# Mutational analysis of a nanobody against a Saganbacteria plasmid stabilization protein

The target was a plasmid stabilization protein from Saganbacteria, and the sequence used may represent one domain of it. The site comprised an aromatic strand near the N terminus and neighbouring helices carrying both hydrophobic and charged side chains. The binder was a nanobody (VHH) of 122 residues. All structures and binding effects described here were inferred by computation, not observed in experiments.

Target sequence: MIYFFKPSFKRLFKKLQALKRDQVLEAIEALKIVLESKKSIEGLGLKLLSNNIWEIRSSLKDRIIFTFDDEIITFVLVGNHDEVKRYLKNL

Starting nanobody: QVQLQESGGGLVQAGGSLRLSCAAAGRTVSEYAVGWFRQAPGKEREFVGTMERIRGRTYYADSVKGRFIISRDNAKNTVYLQMNSLKPEDTAVYYCAADELPAWAEEQIDYWGQGTQVTVSS

The predicted pose of the binder on its target:
């Protein structure tokens, strides 16, 4: 697996409070375990949203959106439910 | 801002081992995903490996997998690269790298050391 972060993701990530940044990193690290070992991890909330667009949860309110193509993972967004919904509408 | 300084490079025989150190200053290494890149003469800088911040999982380029080991000592604010079973093709300048995100591409890395030369003789 190869992992990339879009500039949009980095900008949103850097605006988060320190606690939320830690939660995002923990979710990303858990996702890598799931994808590489095929072990399930409780509370990750991995789900397919559309085609090659996926979601995991970093907290109760926050989601991480990524694309998954041919062993390439690209993180595109971190945000709340409304921000994710807006992103999906603008695709 | 974190400043990174590598040490421990040198000349080593093929099949030998070498440990590189990356001392951090200004910030603690526990705030970053830390890793190593290398640049052989006439080539672009390439990913060697990274250690994630939270769980400390390590990821390596296929060319070094099973031979190189990244570790971290938070008390010394230092990252290590243990290089075993060295080959002439491992000859390169090795760079310590740090970023809040565990990126694999050099253009996504915010902080770099100055580099240390490793030369593996046959």
């Amino acid at each position: 697996m190869i992992y990339f972060f879009k500039p949009s993701f980095k900008r949103l990530f850097k605006k988060l409070q320190a606690l939320k940044r830690d939660q995002v990193l923990e979710a990303i690290e858990a996702l890598k375990i799931v994808l590489e070992s095929k072990k399930s991890i409780e509370g990750l909330g991995l789900k397919l949203l559309s085609n090659n667009i996926w979601e995991i949860r970093s907290s109760l309110k926050d989601r991480i959106i990524f694309t998954f193509d041919d062993e390439i993972i690209t993180f595109v967004l971190v945000g709340n439910h409304d921000e994710v919904k807006r992103y999906l509408k603008n695709l | 801002q974190v400043q990174l300084q590598e040490s421990g490079g040198g000349l080593v025989q093929a099949g030998g081992s070498l440990r590189l150190s990356c001392a951090a200053a200004g910030r603690t290494v526990s705030e970053y995903a830390v890793g190593w890149f290398r640049q052989a003469p006439g080539k672009e800088r390439e990913f060697v490996g990274t250690m994630e911040r939270i769980r400390g999982r390590t990821y390596y380029a296929d060319s070094v997998k099973g031979r190189f080991i990244i570790s971290r000592d938070n008390a010394k604010n230092t990252v290590y690269l243990q290089m075993n079973s060295l080959k002439p093709e491992d000859t390169a300048v090795y760079y310590c790298a740090a970023d809040e995100l565990p990126a694999w591409a050099e253009e996504q890395i915010d902080y770099w050391g100055q580099g240390t030369q490793v030369t593996v003789s046959s």

Residues were numbered sequentially along each chain, without an antibody numbering scheme. Each variant was made from and compared with the current lead, initially the starting nanobody, which met the target through its CDR2 and CDR3 loops.

## CDR2 and the target's helical face

Mutating binder arginine 55 to threonine left predicted binding about the same. Arg55 had lain against target Glu29, Ala30 and Ile33, with a backbone hydrogen bond to Glu29. Threonine gave up Ala30 and Ile33 but kept the Glu29 contacts and added a hydrogen bond there, which may have offset the loss. The mutation was not retained.

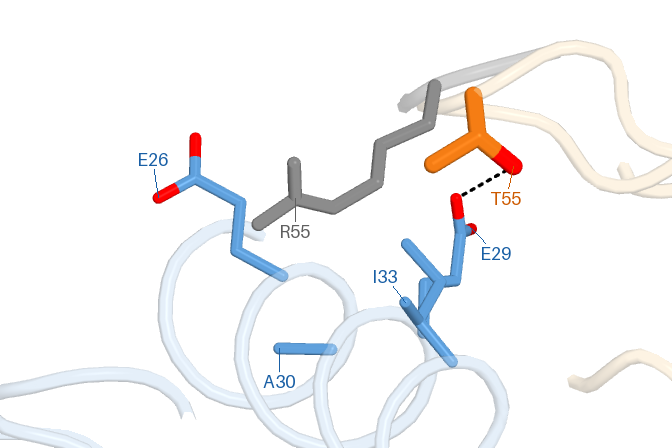
Arginine 55 to threonine, with the old side chain in gray, the new one in orange, and target Glu26, Glu29, Ala30 and Ile33 in blue. These views use one predicted model apiece and draw its polar contacts as dashes; a bond that most other predictions lack is treated as absent in the text.

The variant bearing isoleucine 54 to arginine and arginine 55 to asparagine was predicted to engage the target less tightly than the current lead. It could not be placed reliably, so its contacts were unknown. Loss of hydrophobic contact between binder Ile54 and target Leu25 was one possible cause, although the mutations were not separated.

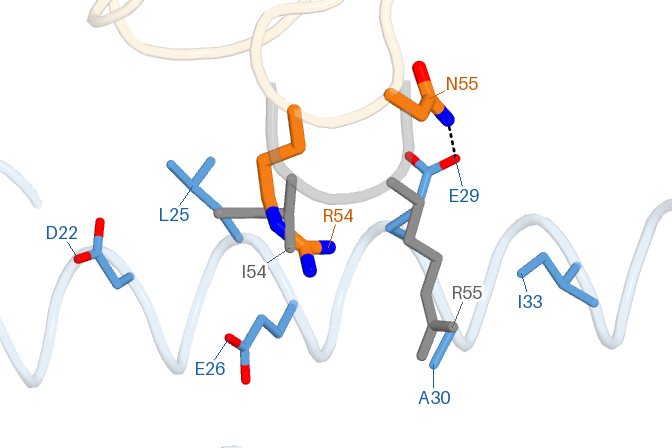
Isoleucine 54 to arginine and arginine 55 to asparagine, near target Leu25, Glu29, Ala30 and Ile33.

With isoleucine 54 to leucine, the modelled grip was about the same, and the lead was unchanged. Leucine still rested on target Leu25 and Glu29 and also reached Glu26, while its backbone hydrogen bond to Glu29 and the contact of binder Arg55 with Ala30 disappeared. A similar aliphatic side chain apparently sufficed.

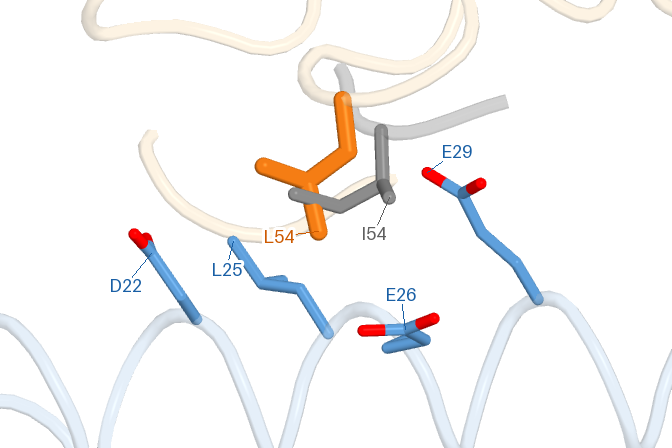
Isoleucine 54 to leucine, with target Asp22, Leu25, Glu26 and Glu29.

Examined in silico, glutamate 52 to arginine appeared to weaken binding. Binder Glu52 had formed a salt bridge with target Lys32 while lying near the like-charged Glu29. No dependable complex emerged, but placing a positive charge beside Lys32 plausibly cost more than any relief of the repulsion from Glu29.

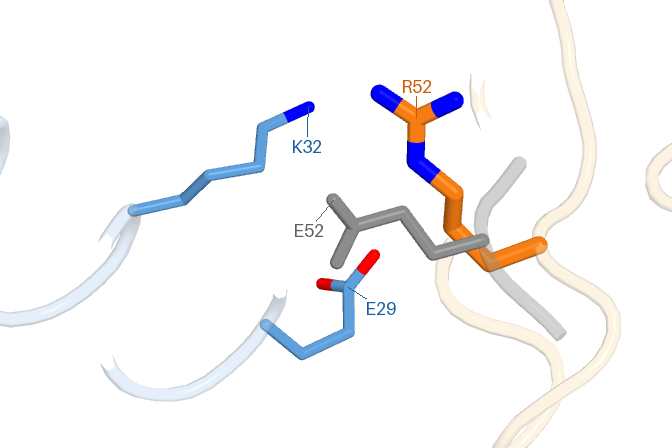
Glutamate 52 to arginine, beside target Glu29 and Lys32.

For glutamate 52 to glycine, the predicted direction of binding was downward, and the variant's position was uncertain. Glycine could neither pack against target Glu29 and Lys32 nor pair with the lysine, and it may have loosened the loop. Together with the arginine variant, this suggested that the carboxylate was useful despite its acidic neighbour.

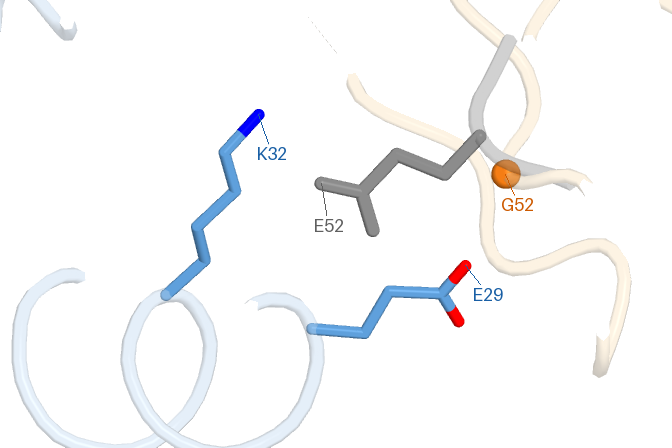
Glutamate 52 to glycine, beside target Glu29 and Lys32.

The binder carrying arginine 53 to phenylalanine was computed to bind less tightly than the current lead. Arg53 had paired with target Asp22 and leaned on Leu25. The new contacts could not be assigned, but a rigid, uncharged ring may have fitted poorly where a flexible side chain had been.

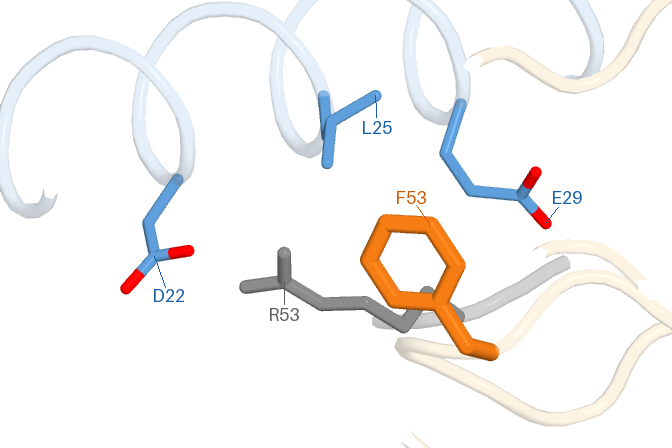
Arginine 53 to phenylalanine, with target Asp22, Leu25 and Glu29.

With isoleucine 54 to tyrosine and, in CDR3, aspartate 110 to glutamine, the binder was expected to grip the target less well. Its binding mode was unresolved. Tyrosine might have crowded target Leu25 and Glu29, while glutamine removed the charge through which Asp110 had paired with target Lys10 and Lys14. Either mutation could have been responsible.

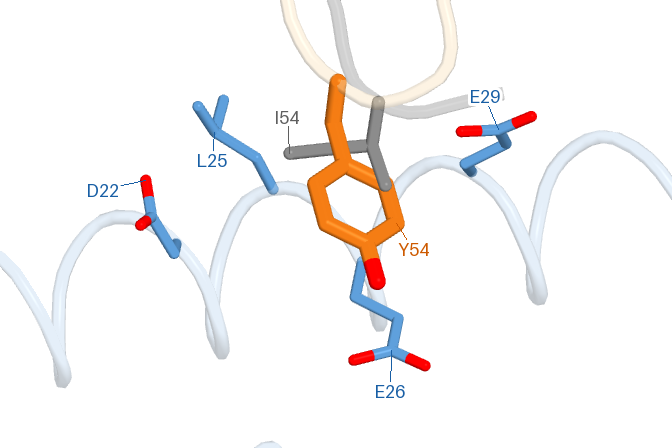
Isoleucine 54 to tyrosine, with target Asp22, Leu25, Glu26 and Glu29.

## The surface around target Phe13 and Leu25

In silico, glutamate 100 to phenylalanine looked neutral, and the lead stayed as it was. This CDR3 residue lost its salt bridge with target Arg21 but remained against Phe13. Either the bridge contributed little or contact between the aromatic rings compensated for it.

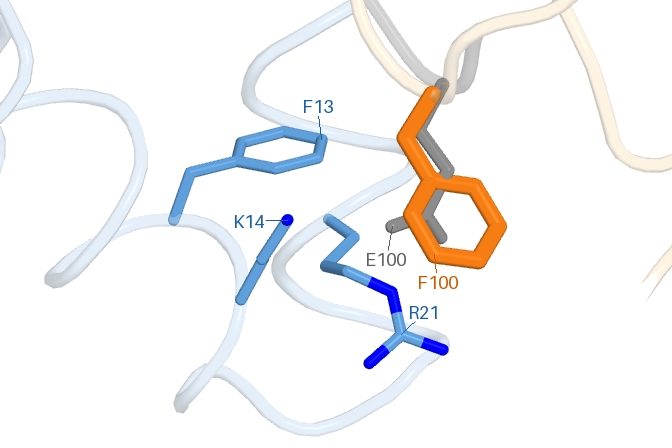
Glutamate 100 to phenylalanine, with target Phe13, Lys14 and Arg21.

Mutating leucine 101 to tyrosine lowered predicted binding. Binder Leu101 had nestled among target Phe5, Phe9, Lys10 and Phe13, a largely hydrophobic environment. The variant gave no trustworthy placement, but its larger ring and polar hydroxyl were probably hard to accommodate there.

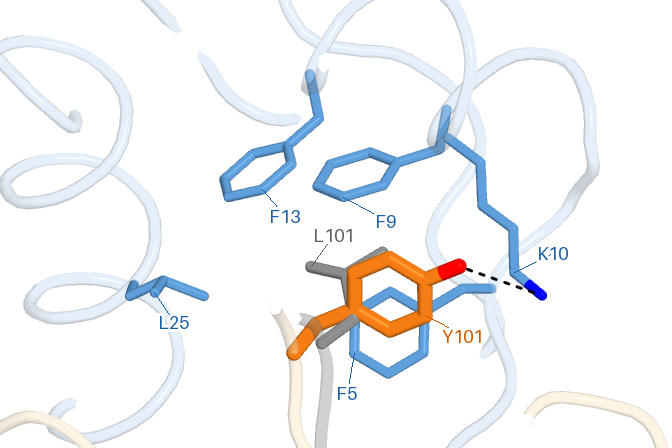
Leucine 101 to tyrosine, with target Phe5, Phe9, Lys10, Phe13 and Leu25.

The variant bearing arginine 53 to threonine was predicted to bind about as tightly as the current lead and was not carried forward. Threonine lost the salt bridge to target Asp22 and only grazed Leu25. Binder Ile54 exchanged its Glu29 contacts for packing against Asp22, and Arg55 left Ala30. The bridge thus seemed dispensable, suggesting that phenylalanine had suffered from its shape or bulk more than from lack of charge.

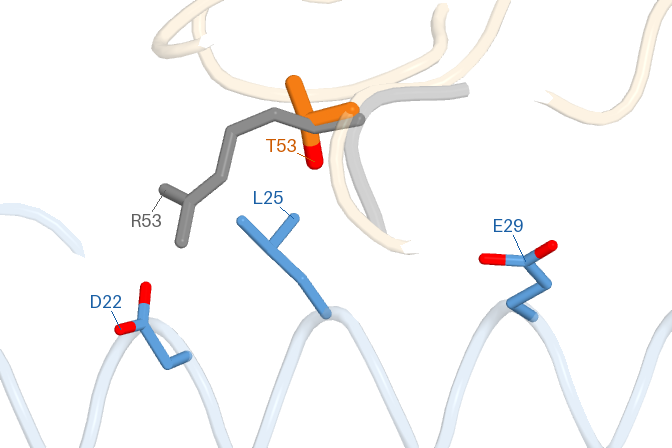
Arginine 53 to threonine, with target Asp22, Leu25 and Glu29.

## CDR3 and the target's N-terminal region

With alanine 105 to valine, the modelled grip improved, and this variant became the current lead. Both residues lay against target Phe4, but branched valine offered more nonpolar surface and probably covered the ring better. Binder Pro102 also gained a backbone hydrogen bond to target Lys32. The improvement came although binder Glu52 and Tyr59 stopped packing against Lys32 and Glu36, respectively, and binder Asp99 lost its salt bridge to Lys10.

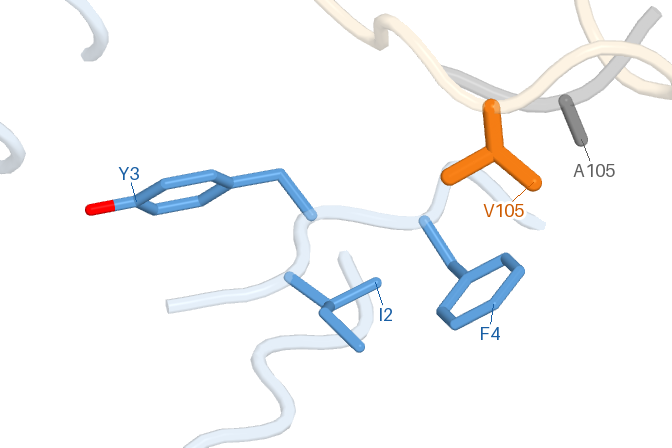
Alanine 105 to valine, with target Ile2, Tyr3 and Phe4.

Assessed computationally, leucine 101 to methionine made little difference, and leucine was kept. Methionine preserved the contacts with target Phe5, Phe9, Lys10 and Phe13, and binder Asp99 regained its bridge to Lys10. The pocket seemed to accept a flexible hydrophobic residue close to leucine in size.

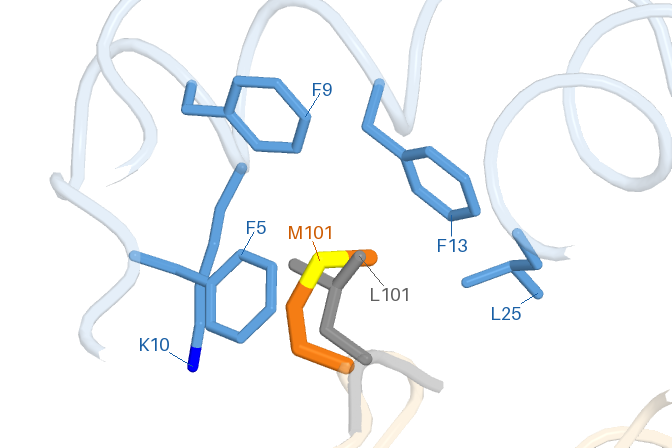
Leucine 101 to methionine, with target Phe5, Phe9, Lys10, Phe13 and Leu25.

Combining isoleucine 54 to serine with proline 102 to leucine moved predicted binding downward and left the complex poorly defined. Ile54 had covered target Leu25, Glu26 and Glu29, while Pro102 had touched Phe5 and made a backbone hydrogen bond to Lys32. Reduced packing in CDR2, an altered CDR3 backbone, or both could have been the cause.

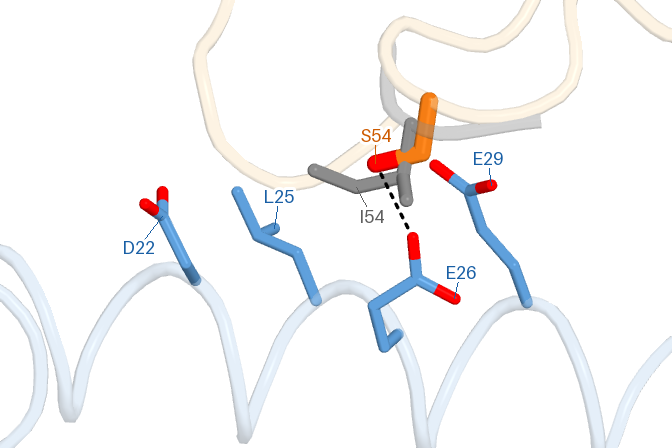
Isoleucine 54 to serine, with target Asp22, Leu25, Glu26 and Glu29.

The binder bearing glutamate 100 to asparagine was computed to engage less tightly than the current lead. In this background Glu100 only brushed target Phe13, Lys14, Arg21 and Leu25, and asparagine kept faint contact with Phe13 and Leu25 alone. Binder Pro102 lost its hydrogen bond to Lys32 and Ala103 left Phe5, although Trp104 settled on target Tyr3. The penalty may therefore have arisen from a shift along the loop.

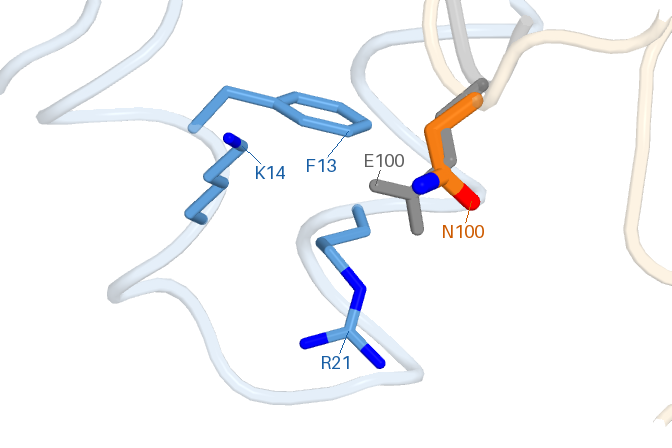
Glutamate 100 to asparagine, with target Phe13, Lys14 and Arg21.

In silico, alanine 103 to threonine together with tryptophan 104 to glutamate appeared to strengthen binding, and both entered the lead. Threonine maintained the contact with target Phe5. Trp104 had lacked a consistent partner in the preceding lead, and glutamate only skimmed target Met1. Salt bridges returned from binder Asp99 to Lys10 and from Glu100 to Arg21, suggesting a better-seated loop, but neither mutation could be credited alone.

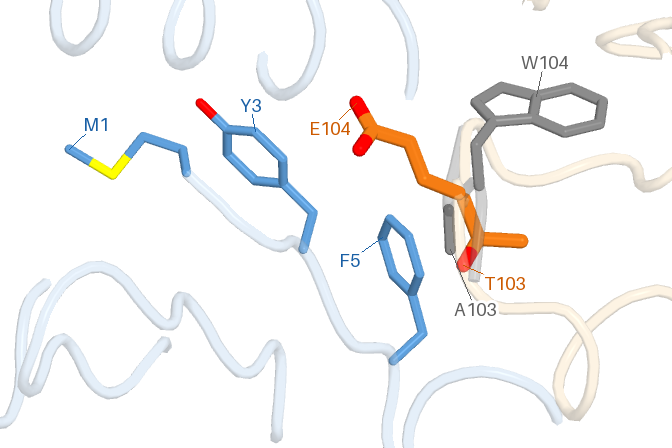
Alanine 103 to threonine and tryptophan 104 to glutamate, with target Met1, Tyr3 and Phe5.

## Positions across CDR1, CDR2 and CDR3

With valine 34 to methionine, the predicted grip was about the same, and the mutation was set aside. Neither side chain at this CDR1 position made persistent contact with the target, consistent with the lack of effect.

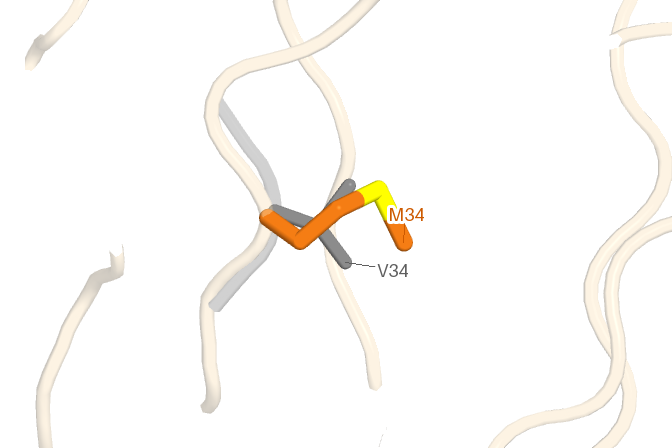
Valine 34 to methionine, with no target residue near enough to be drawn.

Mutating arginine 57 to asparagine raised predicted binding and produced a new lead. This CDR2 residue stayed against target Ile33 but gave up its salt bridge with Glu36. Binder Glu52 regained packing against target Lys32, whereas Glu100 lost its bridge to Arg21. These contacts did not readily explain the gain.

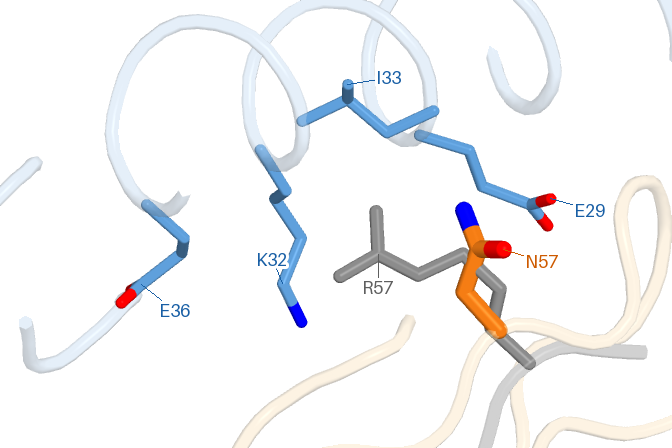
Arginine 57 to asparagine, with target Glu29, Lys32, Ile33 and Glu36.

The variant bearing proline 102 to phenylalanine and glutamate 106 to alanine was predicted to engage more tightly than the current lead, which it replaced. Proline had rested on target Phe5 and Ile28, with a backbone hydrogen bond to Lys32, whereas phenylalanine only lightly touched Phe5 and Lys32. Position 106 had no stable contact before or after. Binder Ile54 reached Asp22 and Glu100 paired again with Arg21, while Arg53 left Leu25. Direct contacts did not account for the improvement, and the share of each mutation was unknown.

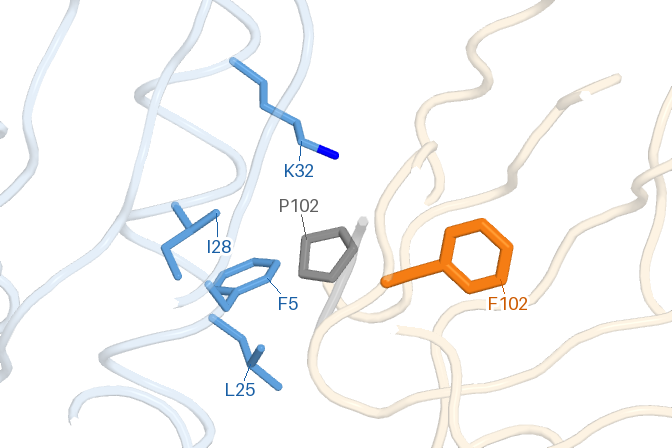
Proline 102 to phenylalanine, with target Phe5, Leu25, Ile28 and Lys32.

With arginine 53 to threonine and leucine 101 to glutamate, the modelled grip was far worse, and no credible complex was obtained. Arg53 had supplied a salt bridge to target Asp22 and a backbone hydrogen bond to Glu29, but threonine alone had been tolerated in the starting background. The likelier cause was therefore the charge introduced at position 101, among target Phe5, Phe9 and Phe13, although that mutation was not tested separately.

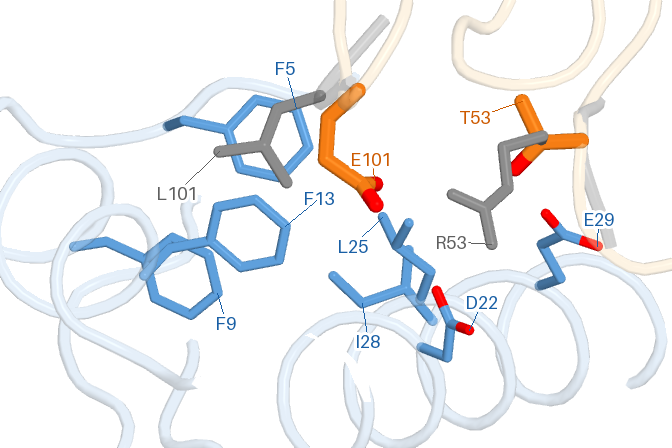
Leucine 101 to glutamate and arginine 53 to threonine, superimposed on the earlier design's pose, with target Phe5, Phe9, Phe13, Asp22, Leu25 and Glu29.

## The interface as a whole

The best design combined arginine 57 to asparagine, proline 102 to phenylalanine, alanine 103 to threonine, tryptophan 104 to glutamate, alanine 105 to valine and glutamate 106 to alanine. It was predicted to bind far better than the starting nanobody, and its interface was modelled with confidence.

Final sequence: QVQLQESGGGLVQAGGSLRLSCAAAGRTVSEYAVGWFRQAPGKEREFVGTMERIRGNTYYADSVKGRFIISRDNAKNTVYLQMNSLKPEDTAVYYCAADELFTEVAEQIDYWGQGTQVTVSS

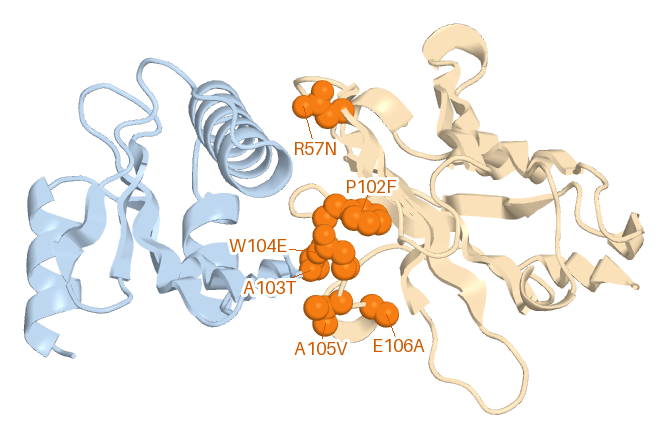
The final complex, with the target in pale blue, the binder in pale orange and side chains that differ from the start as orange spheres.

The predictions favored a CDR3 that covered the target's aromatic residues and hydrogen-bonded along its N-terminal strand. This meant leucine or methionine at binder position 101, among target Phe5, Phe9 and Phe13, and valine over alanine at position 105, against Phe4. In the final model, binder Thr103 and Glu104 bonded to the backbone of target Tyr3, and Gln108 to that of Phe5. The binder's acidic Glu100 and Asp110 paired with target Arg21 and Lys14, although phenylalanine had been tolerated at position 100 in the starting background. Binder Phe102 and Ala106 were supported only as a pair, as were Thr103 and Glu104.

In CDR2, the predictions favored glutamate at position 52, facing target Lys32, and an aliphatic isoleucine or leucine at position 54, against Leu25. Binder residues 53 to 55 made backbone hydrogen bonds to target Glu29, and Tyr59 lay against Lys32 and Glu36. Positions 53 and 55 each accepted arginine or threonine, while asparagine was preferred to arginine at position 57.

The predictions disfavored arginine or glycine at binder position 52, phenylalanine at 53, asparagine at 100, and tyrosine or, probably, a negative charge at 101. Polar or bulky replacements at position 54 also fared worse, though always alongside another mutation. Because several salt bridges were lost without a predicted penalty, well-fitted hydrophobic packing appeared a safer guide for this target than preserving every charge pair.